A tyrosine with an arginine as its next-door neighbour marks one end of a helical surface on the bacterial RNA polymerase sigma factor SigS, the target here. The binder is a helical miniprotein of 93 residues. Every structure and binding outcome that follows is a prediction, with no affinity measurement behind it.

Target sequence: MKLTDKEIILKIKNGEIDYYSFIVGEYTNSIYRYIKTKIKKHEDVEDLVQNVFTSFYRAIERFDEEKPIKPYLYQIVKNELKMFYRSRKPVLPLKEEIYISDDNNLEIEDKESYLKLLSNQEKEIFIYIDEGYNYEEISRKINKPLNTVKSIIRRARVKLRIKNQE

Starting binder sequence: MTEEYKEKIKKKLSRKAKRRVRELRRQGINPTPENMREFLRLVLRLKKIVDDDDVEAIPELLKAFSGLPYYLIEIIIELMAQFLILKMIYDSQ

Folding the sequences together gives this model.
């Protein structure tokens, strides 16, 4: 069954949100390939593609179904790229060492035993890292010098590695 | 898909879902226990779709859980997009 863009939008507006999967399936490849020409880091490309579809979903009730979807999506793409270039967030790979286990992350801290070894400040810092904040942003959030944040992270990683080895 | 790649996808999905739920809670949005249980069931079913390599099952999944609050549906859309992107990358090799 091949539905037009207009028909798909009308279905979604009528409460049949499963039709949104057709929009994602139809446009992800072209959007991914376009963003990949602009951004080197694979994880950033994935994040921007996801943001594009989240943004369009938020806009869908106000979207004029008489207009084509693709030009609107690419306007969102351009906005996301613009914001990305204005914003710089270094991501450090510390969380793999904390969450080494094969646990189901959605059981929400079933493996909290590892986190219990950390102070409240150390937990807060690792949560910020997991959420994508860089060390300078974390430094401002917890009101500690940047080098102090780095030292806290380094010592916490050692603490967790010793526990994991036992 | 290889089992290694399926595990990569499932791990990325779990990490994204956990991050997004934490962000909701930091914003003061606390889903009810019932909505969290239904959300968790959805993510687990998406992981099963990854294991089965059955992209065509995604529309039925969304239909089954369309009653979730809007802010959880947004996370599901992000997870679905993440899976589709990673699947396309694998298929292009």
């Amino acid at each position: 069954m091949k539905l037009t863009d207009k028909e798909i939008i009308l279905k979604i507006k009528n409460g049949e949100i499963d039709y949104y999967s057709f929009i994602v399936g139809e446009y992800t490849n072209s959007i991914y390939r376009y963003i990949k020409t602009k951004i080197k880091k694979h994880e950033d490309v994935e994040d921007l593609v996801q943001n594009v579809f989240t943004s369009f979903y938020r806009a869908i009730e106000r979207f004029d179904e008489e207009k084509p979807i693709k030009p609107y999506l690419y306007q969102i793409v351009k906005n996301e790229l613009k914001m990305f270039y204005r914003s710089r967030k270094p991501v450090l790979p510390l969380k793999e060492e904390i969450y080494i286990s094969d646990d189901n992350n959605l059981e929400i801290e079933d493996k909290e035993s590892y986190l219990k070894l950390l102070s409240n400040q150390e937990k807060e810092i690792f949560i910020y890292i997991d959420e994508g904040y860089n060390y300078e942003e974390i430094s401002r959030k917890i009101n500690k010098p940047l080098n102090t944040v780095k030292s806290i992270i380094r010592r916490a990683r050692v603490k967790l590695r010793i526990k994991n080895q036992e | 898909m290889t089992e290694e790649y399926k595990e990569k996808i499932k791990k990325k999905l779990s990490r994204k879902a956990k991050r997004r739920v934490r962000e909701l809670r930091r914003q003061g949005i606390n889903p009810t226990p019932e909505n969290m249980r239904e959300f968790l069931r959805l993510v687990l079913r998406l992981k099963k779709i990854v294991d089965d390599d059955d992209v065509e099952a995604i529309p039925e999944l969304l239909k089954a859980f369309s009653g979730l609050p809007y802010y959880l549906i947004e996370i599901i859309i992000e997870l679905m997009a993440q899976f589709l992107i990673l699947k396309m990358i694998y298929d292009s090799q």

At the outset, the binder's fourth helix lies across the site, from that pair, Tyr57 and Arg58, to target Tyr32. Helix 3 rests against target Asp18 and Ser21, while helix 1 offers lysines to target Glu46 and Asp47. Each trial alters the best binder so far, the parent sequence, and is compared with it.

## Trial 1: position 70

Tyr70→Asp, in helix 4, makes predicted binding much stronger. The tyrosine has no consistent partner, whereas the aspartate lies against target Tyr57 and hydrogen-bonds to it. A short acceptor probably suits the phenolic hydroxyl better than another bulky ring does, and nearby target Arg58 may welcome the negative charge. Elsewhere, binder Arg20 no longer sits close to that like-charged arginine. Asp70 is carried forward.

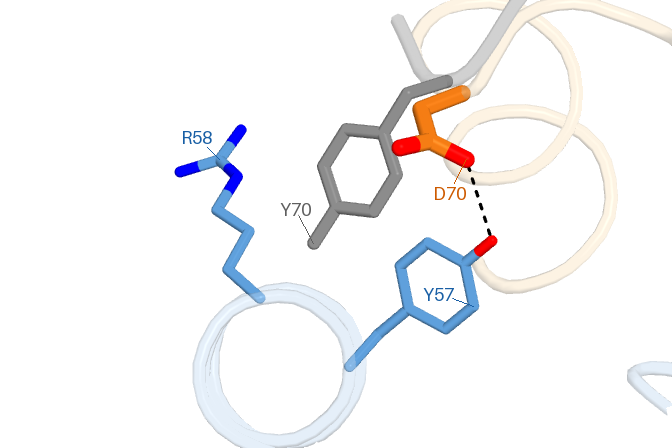
Tyr70→Asp beside target Tyr57 and Arg58, with the old side chain in gray, the new one in orange and target residues in blue. The close-ups each come from a single predicted structure, whose polar contacts are dashed; the text goes by what most predictions agree on, which may be fewer bonds.

## Trial 2: position 62

With Leu62→Arg in helix 3, predicted binding is much weaker. The leucine rests against target Asp18, so one might expect an arginine to find a salt bridge there. However, the variant cannot be placed reliably on the target, leaving no new contacts to interpret. A long, charged side chain may simply fit badly where a compact nonpolar one sits. Leu62 stays.

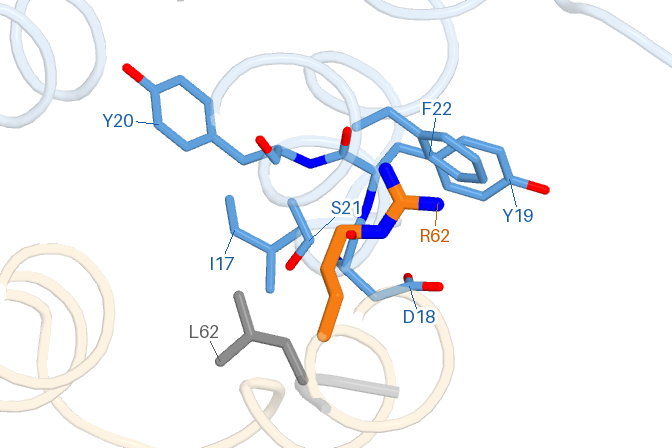
Leu62→Arg, with the variant superposed on the parent's pose, beside target Ile17 through Phe22.

## Trial 3: position 65

Phe65→Ile, also in helix 3, weakens predicted binding sharply. The phenylalanine makes no regular contact with the target, while the isoleucine reaches target Ile17, and binder Pro59 comes off target Phe22. That exchange hardly explains so large a loss. Perhaps the ring supports the binder's own fold; in any case, it is retained.

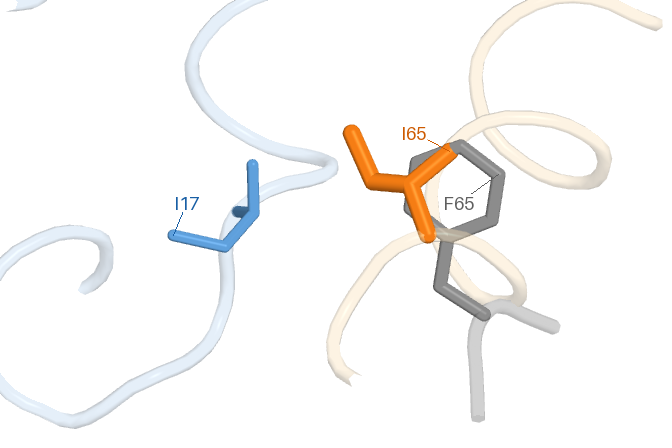
Phe65→Ile next to target Ile17.

## Trial 4: position 78

Predicted binding becomes much stronger with Glu78→Ala, in the middle of helix 4. The glutamate lies against target Gln50 and Thr54, and the alanine keeps only Gln50. In helix 1, binder Lys16 gives up target Gln50 and adds salt bridges to Glu43 and Glu46, while binder Arg15 also pairs with Glu43.

A plausible reading is that the glutamate is costly to bury against neutral side chains, and that a methyl group removes this cost while favoring the helix. Ala78 joins the parent sequence.

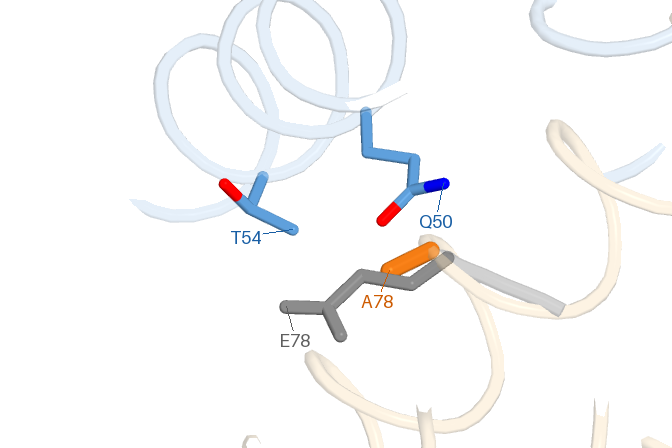
Glu78→Ala opposite target Gln50 and Thr54.

## Trial 5: position 84

Leu84→Phe, farther along helix 4, leaves predicted binding about the same. Both side chains cover target Val24 and Thr28. The ring also reaches Gly25, but binder Ile85 loses its contact with Thr28. This patch seems to accept either hydrophobic shape without rewarding extra bulk, and the parent sequence keeps leucine.

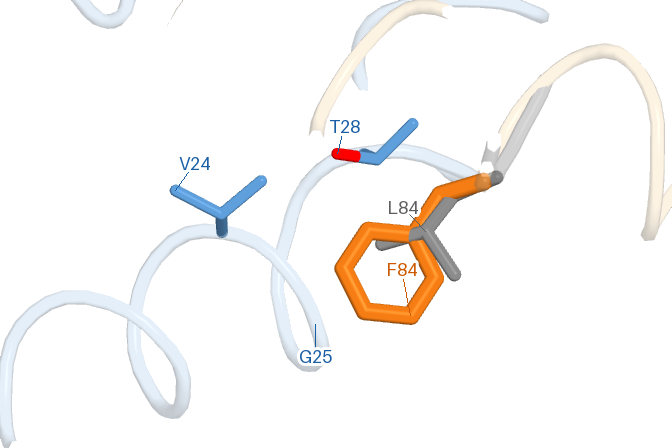
Leu84→Phe against target Val24, Gly25 and Thr28.

## Trial 6: position 12

Lys12→Tyr, in helix 1, gives weaker predicted binding. The lysine's salt bridge to target Glu46 becomes a hydrogen bond from the tyrosine, and the bridges from binder Arg15 to target Glu43 and binder Lys16 to Glu46 disappear. A neutral hydroxyl is probably a poor substitute for a positive charge facing this acidic patch. The change is dropped.

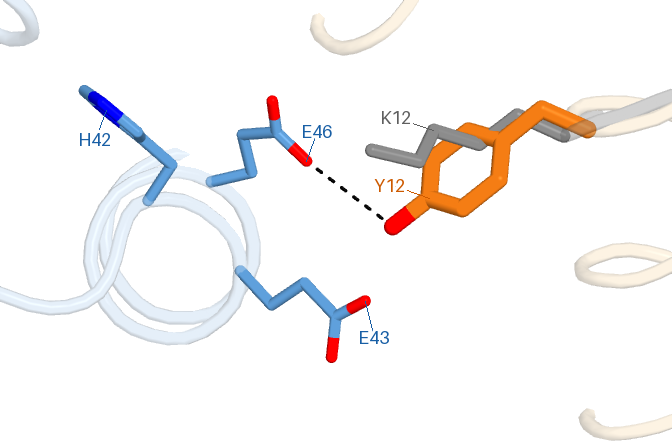
Lys12→Tyr near target His42, Glu43 and Glu46.

## Trial 7: positions 16 and 77

For Lys16→Ala/Ile77→Trp, in helices 1 and 4, predicted binding is weaker. The alanine only grazes target Gln50, giving up the lysine's salt bridges to Glu43, Glu46 and Asp47. Binder Ile77 nestles among target Tyr20, Phe53 and Tyr57; tryptophan keeps the tyrosines, loses Phe53 and spreads onto Asp18, Ser21 and Val24.

The binder shifts, and its Leu62 loses Asp18 and Ser21. The indole may be too large for this spot, although the effects of the two changes cannot be separated. Neither is kept.

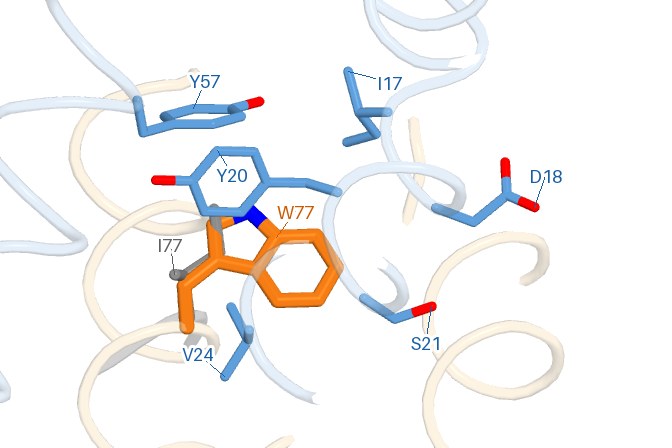
Ile77→Trp, with the parent superposed on the new pose, among target Ile17, Asp18, Tyr20, Ser21, Val24 and Tyr57.

## Trial 8: positions 20 and 62

Arg20→Asn/Leu62→His, in helices 1 and 3, results in much weaker predicted binding. Binder Arg20 hydrogen-bonds to target Gln50 and Asn51, whereas the shorter asparagine scarcely reaches Gln50. The histidine fails to hold the leucine's place against target Asp18 and Ser21. The pose moves, and binder Lys12 and Lys16 both lose salt bridges.

Either change could be responsible, though the result agrees with trial 2 in suggesting that position 62 prefers a nonpolar side chain. The parent sequence stands.

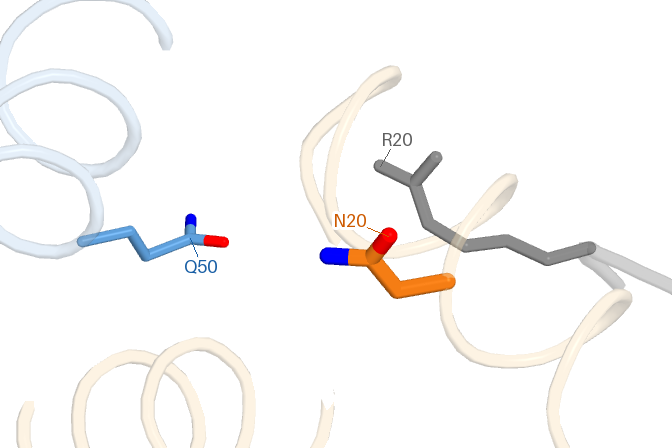
Arg20→Asn near target Gln50, with the parent overlaid on the new pose.

## Trial 9: position 74

Glu74→Asp, in helix 4, makes predicted binding far weaker. The glutamate lies along target Thr54, Tyr57 and Arg58 and forms a salt bridge with the arginine. Aspartate preserves the bridge and the Thr54 contact but loses the rest of that packing. The binder shifts, and its Asp70 no longer hydrogen-bonds to Tyr57. With the charge unchanged, the missing methylene's reach and surface are the likely explanation. Glu74 remains.

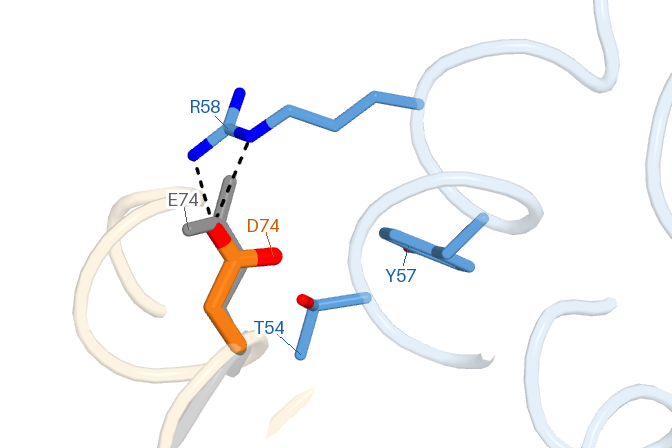
Glu74→Asp beside target Thr54, Tyr57 and Arg58, with the parent overlaid on the new pose.

## Trial 10: position 19

Predicted binding is essentially unchanged by Arg19→Lys in helix 1. The arginine forms a salt bridge with target Asp47, which the lysine only brushes, and binder Lys16 loses its bridge to target Glu46. These particular ion pairs appear to contribute little, perhaps because water competes well for them. The change is not adopted.

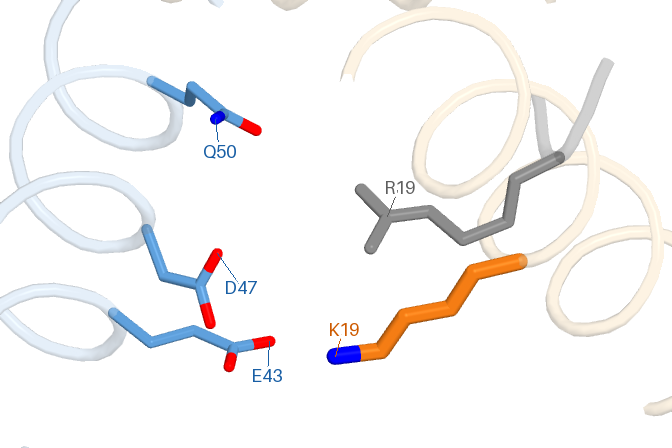
Arg19→Lys near target Glu43, Asp47 and Gln50.

## Trial 11: position 74

With Glu74→Leu, predicted binding is much weaker. The glutamate's packing on target Thr54, Tyr57 and Arg58 vanishes along with its salt bridge, and the binder adopts a different pose in which the leucine has no stable partner. This suggests that the glutamate helps fix where helix 4 lies, a job that hydrophobic bulk alone does not do. The leucine is discarded.

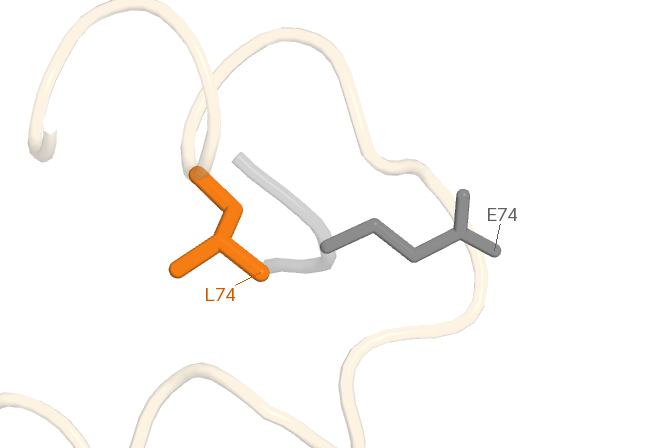
Glu74→Leu, with the parent superposed on the new pose and no target residue near enough to draw.

## Trial 12: positions 73 and 74

Ile73→Leu/Glu74→Lys, at adjacent positions in helix 4, greatly weakens predicted binding. Binder Ile73 contacts target Ile17 and Tyr57, but leucine merely skims Tyr57. The lysine still lies along target Thr54, Tyr57 and Arg58, now placing a positive charge beside the arginine, and the pose shifts. Repulsion is a reasonable suspect, though the looser fit at position 73 may share the blame. Both changes are dropped.

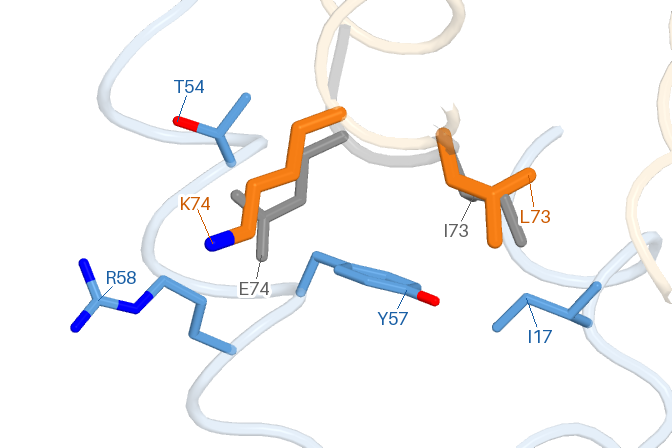
Ile73→Leu/Glu74→Lys with target Ile17, Thr54, Tyr57 and Arg58.

## Trial 13: positions 16 and 58

Lys16→Val/Ile58→Leu, in binder helices 1 and 3, gives stronger predicted binding. The valine forfeits the salt bridges to target Glu43, Glu46 and Asp47 and only grazes Gln50. At binder position 58, either side chain makes just a glancing contact with target Ser21. The pose shifts, bringing binder Pro59 onto target Phe22 and moving binder Leu62 from target Ser21 to Ile17.

The altered residues' own contacts do not explain the gain. Helix 3 may be better seated, but neither change can be credited alone. Both enter the parent sequence, so the Lys16 bridges appear dispensable in this setting.

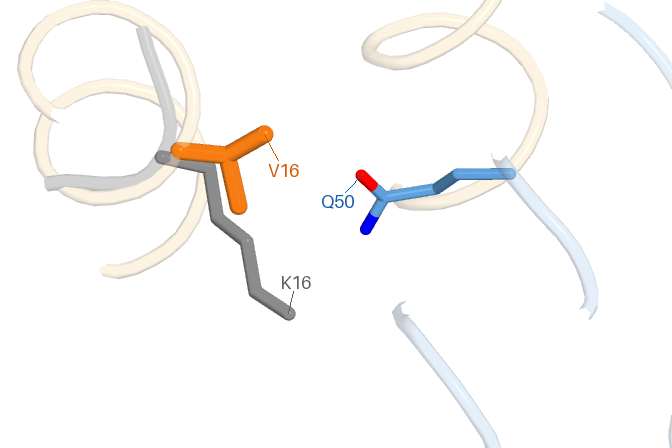
Lys16→Val near target Gln50, with the parent superposed on the new pose.

## Trial 14: positions 18 and 20

Predicted binding is weaker after Lys18→Arg/Arg20→Thr, both in helix 1. Binder Lys18 has no regular partner, and its replacement just brushes target Asp130, Glu131 and Gly132, outside the main site. The threonine loses Arg20's hydrogen bonds to target Gln50 and Asn51, along with its packing on Gln50. As in trial 8, a shorter side chain here seems unable to span the gap, although neither trial isolates that effect. Neither change is retained.

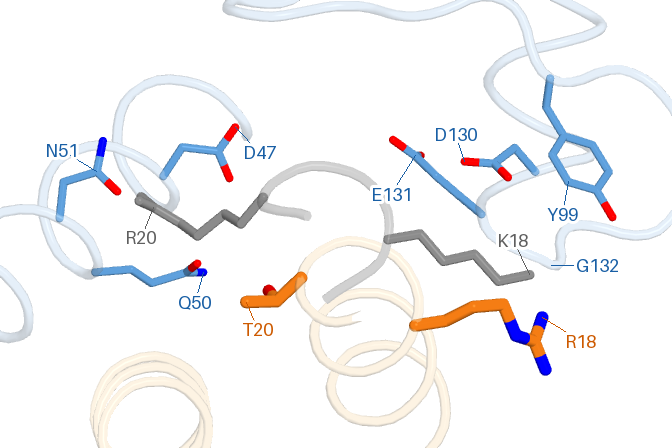
Lys18→Arg/Arg20→Thr with target residues including Gln50, Asn51 and Asp130 through Gly132.

## Trial 15: positions 12 and 77

Lys12→Asp/Ile77→Tyr, in helices 1 and 4, weakens predicted binding. The aspartate turns a salt bridge with target Glu46 into an encounter between negative charges. The tyrosine keeps target Tyr20 and Tyr57, adds Ser21 and Val24, and hydrogen-bonds to the backbone of Ile17. Like tryptophan before it, however, it loses target Phe53, and the binder shifts. Charge reversal, excess bulk or both could account for the result, and the parent sequence stays as it is.

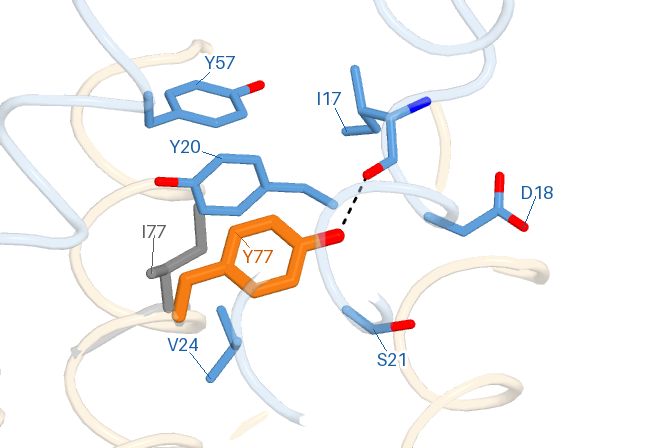
Ile77→Tyr, with the parent overlaid on the new pose, among target Ile17, Asp18, Tyr20, Ser21, Val24 and Tyr57.

## Trial 16: positions 15 and 40

Arg15→Val/Leu40→Phe, in helices 1 and 2, makes no appreciable difference to predicted binding. Neither position engages the target consistently, in the parent or in the variant, which probably explains the tolerance. Binder Leu62 picks up target Tyr20 and Ser21 without evident benefit, and the changes are not carried forward.

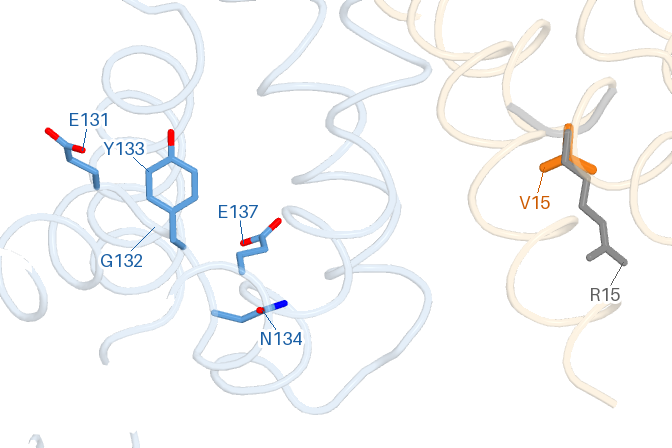
Arg15→Val with target Glu131, Gly132, Tyr133, Asn134 and Glu137.

## What the target wants

The best design is that of trial 13, carrying Lys16→Val/Ile58→Leu/Tyr70→Asp/Glu78→Ala. Its predicted binding is much stronger than that of the starting binder, and its interface is modelled with confidence.

Final binder sequence: MTEEYKEKIKKKLSRVAKRRVRELRRQGINPTPENMREFLRLVLRLKKIVDDDDVEALPELLKAFSGLPDYLIEIIIALMAQFLILKMIYDSQ

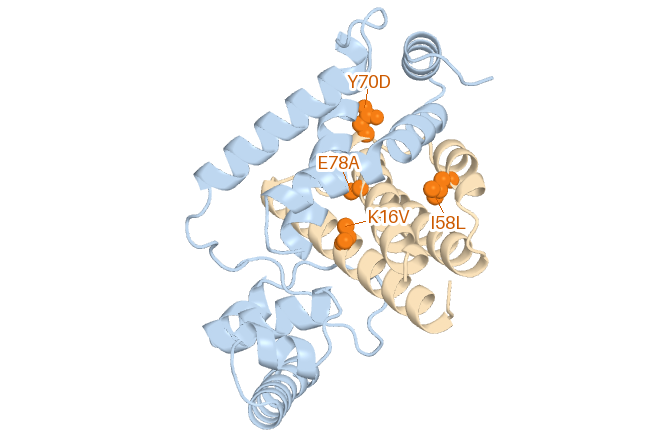
The final complex, with the target in pale blue, the binder in pale orange and side chains that differ from the start as orange spheres.

The predictions favor an interface carried by binder helix 4. Around target Tyr57 and Arg58, they favor aspartate at binder position 70 and glutamate at 74, where both charge and length seem to matter. Aliphatic residues at 73 and 77 meet the target's Ile17 and aromatic cluster, and a small side chain at 78 suits the spot facing Gln50. Farther along, binder Leu84, Ile85, Met88 and Ile89 cover the target surface from Val24 to Tyr32, with phenylalanine tolerated at 84.

On the flanks, the predictions favor keeping binder Leu62 and Phe65, a positive charge at 12 opposite target Glu46, and probably a long hydrogen-bond donor at 20 for target Gln50 and Asn51. Binder positions 15, 16 and 19 look more forgiving. The changes to avoid, on this computed evidence, are shortening, neutralizing or reversing the acid at 74, and placing a polar residue at 62, isoleucine at 65 or glutamate at 78. Large aromatics at 77 also look unfavorable, although they appear only alongside other changes.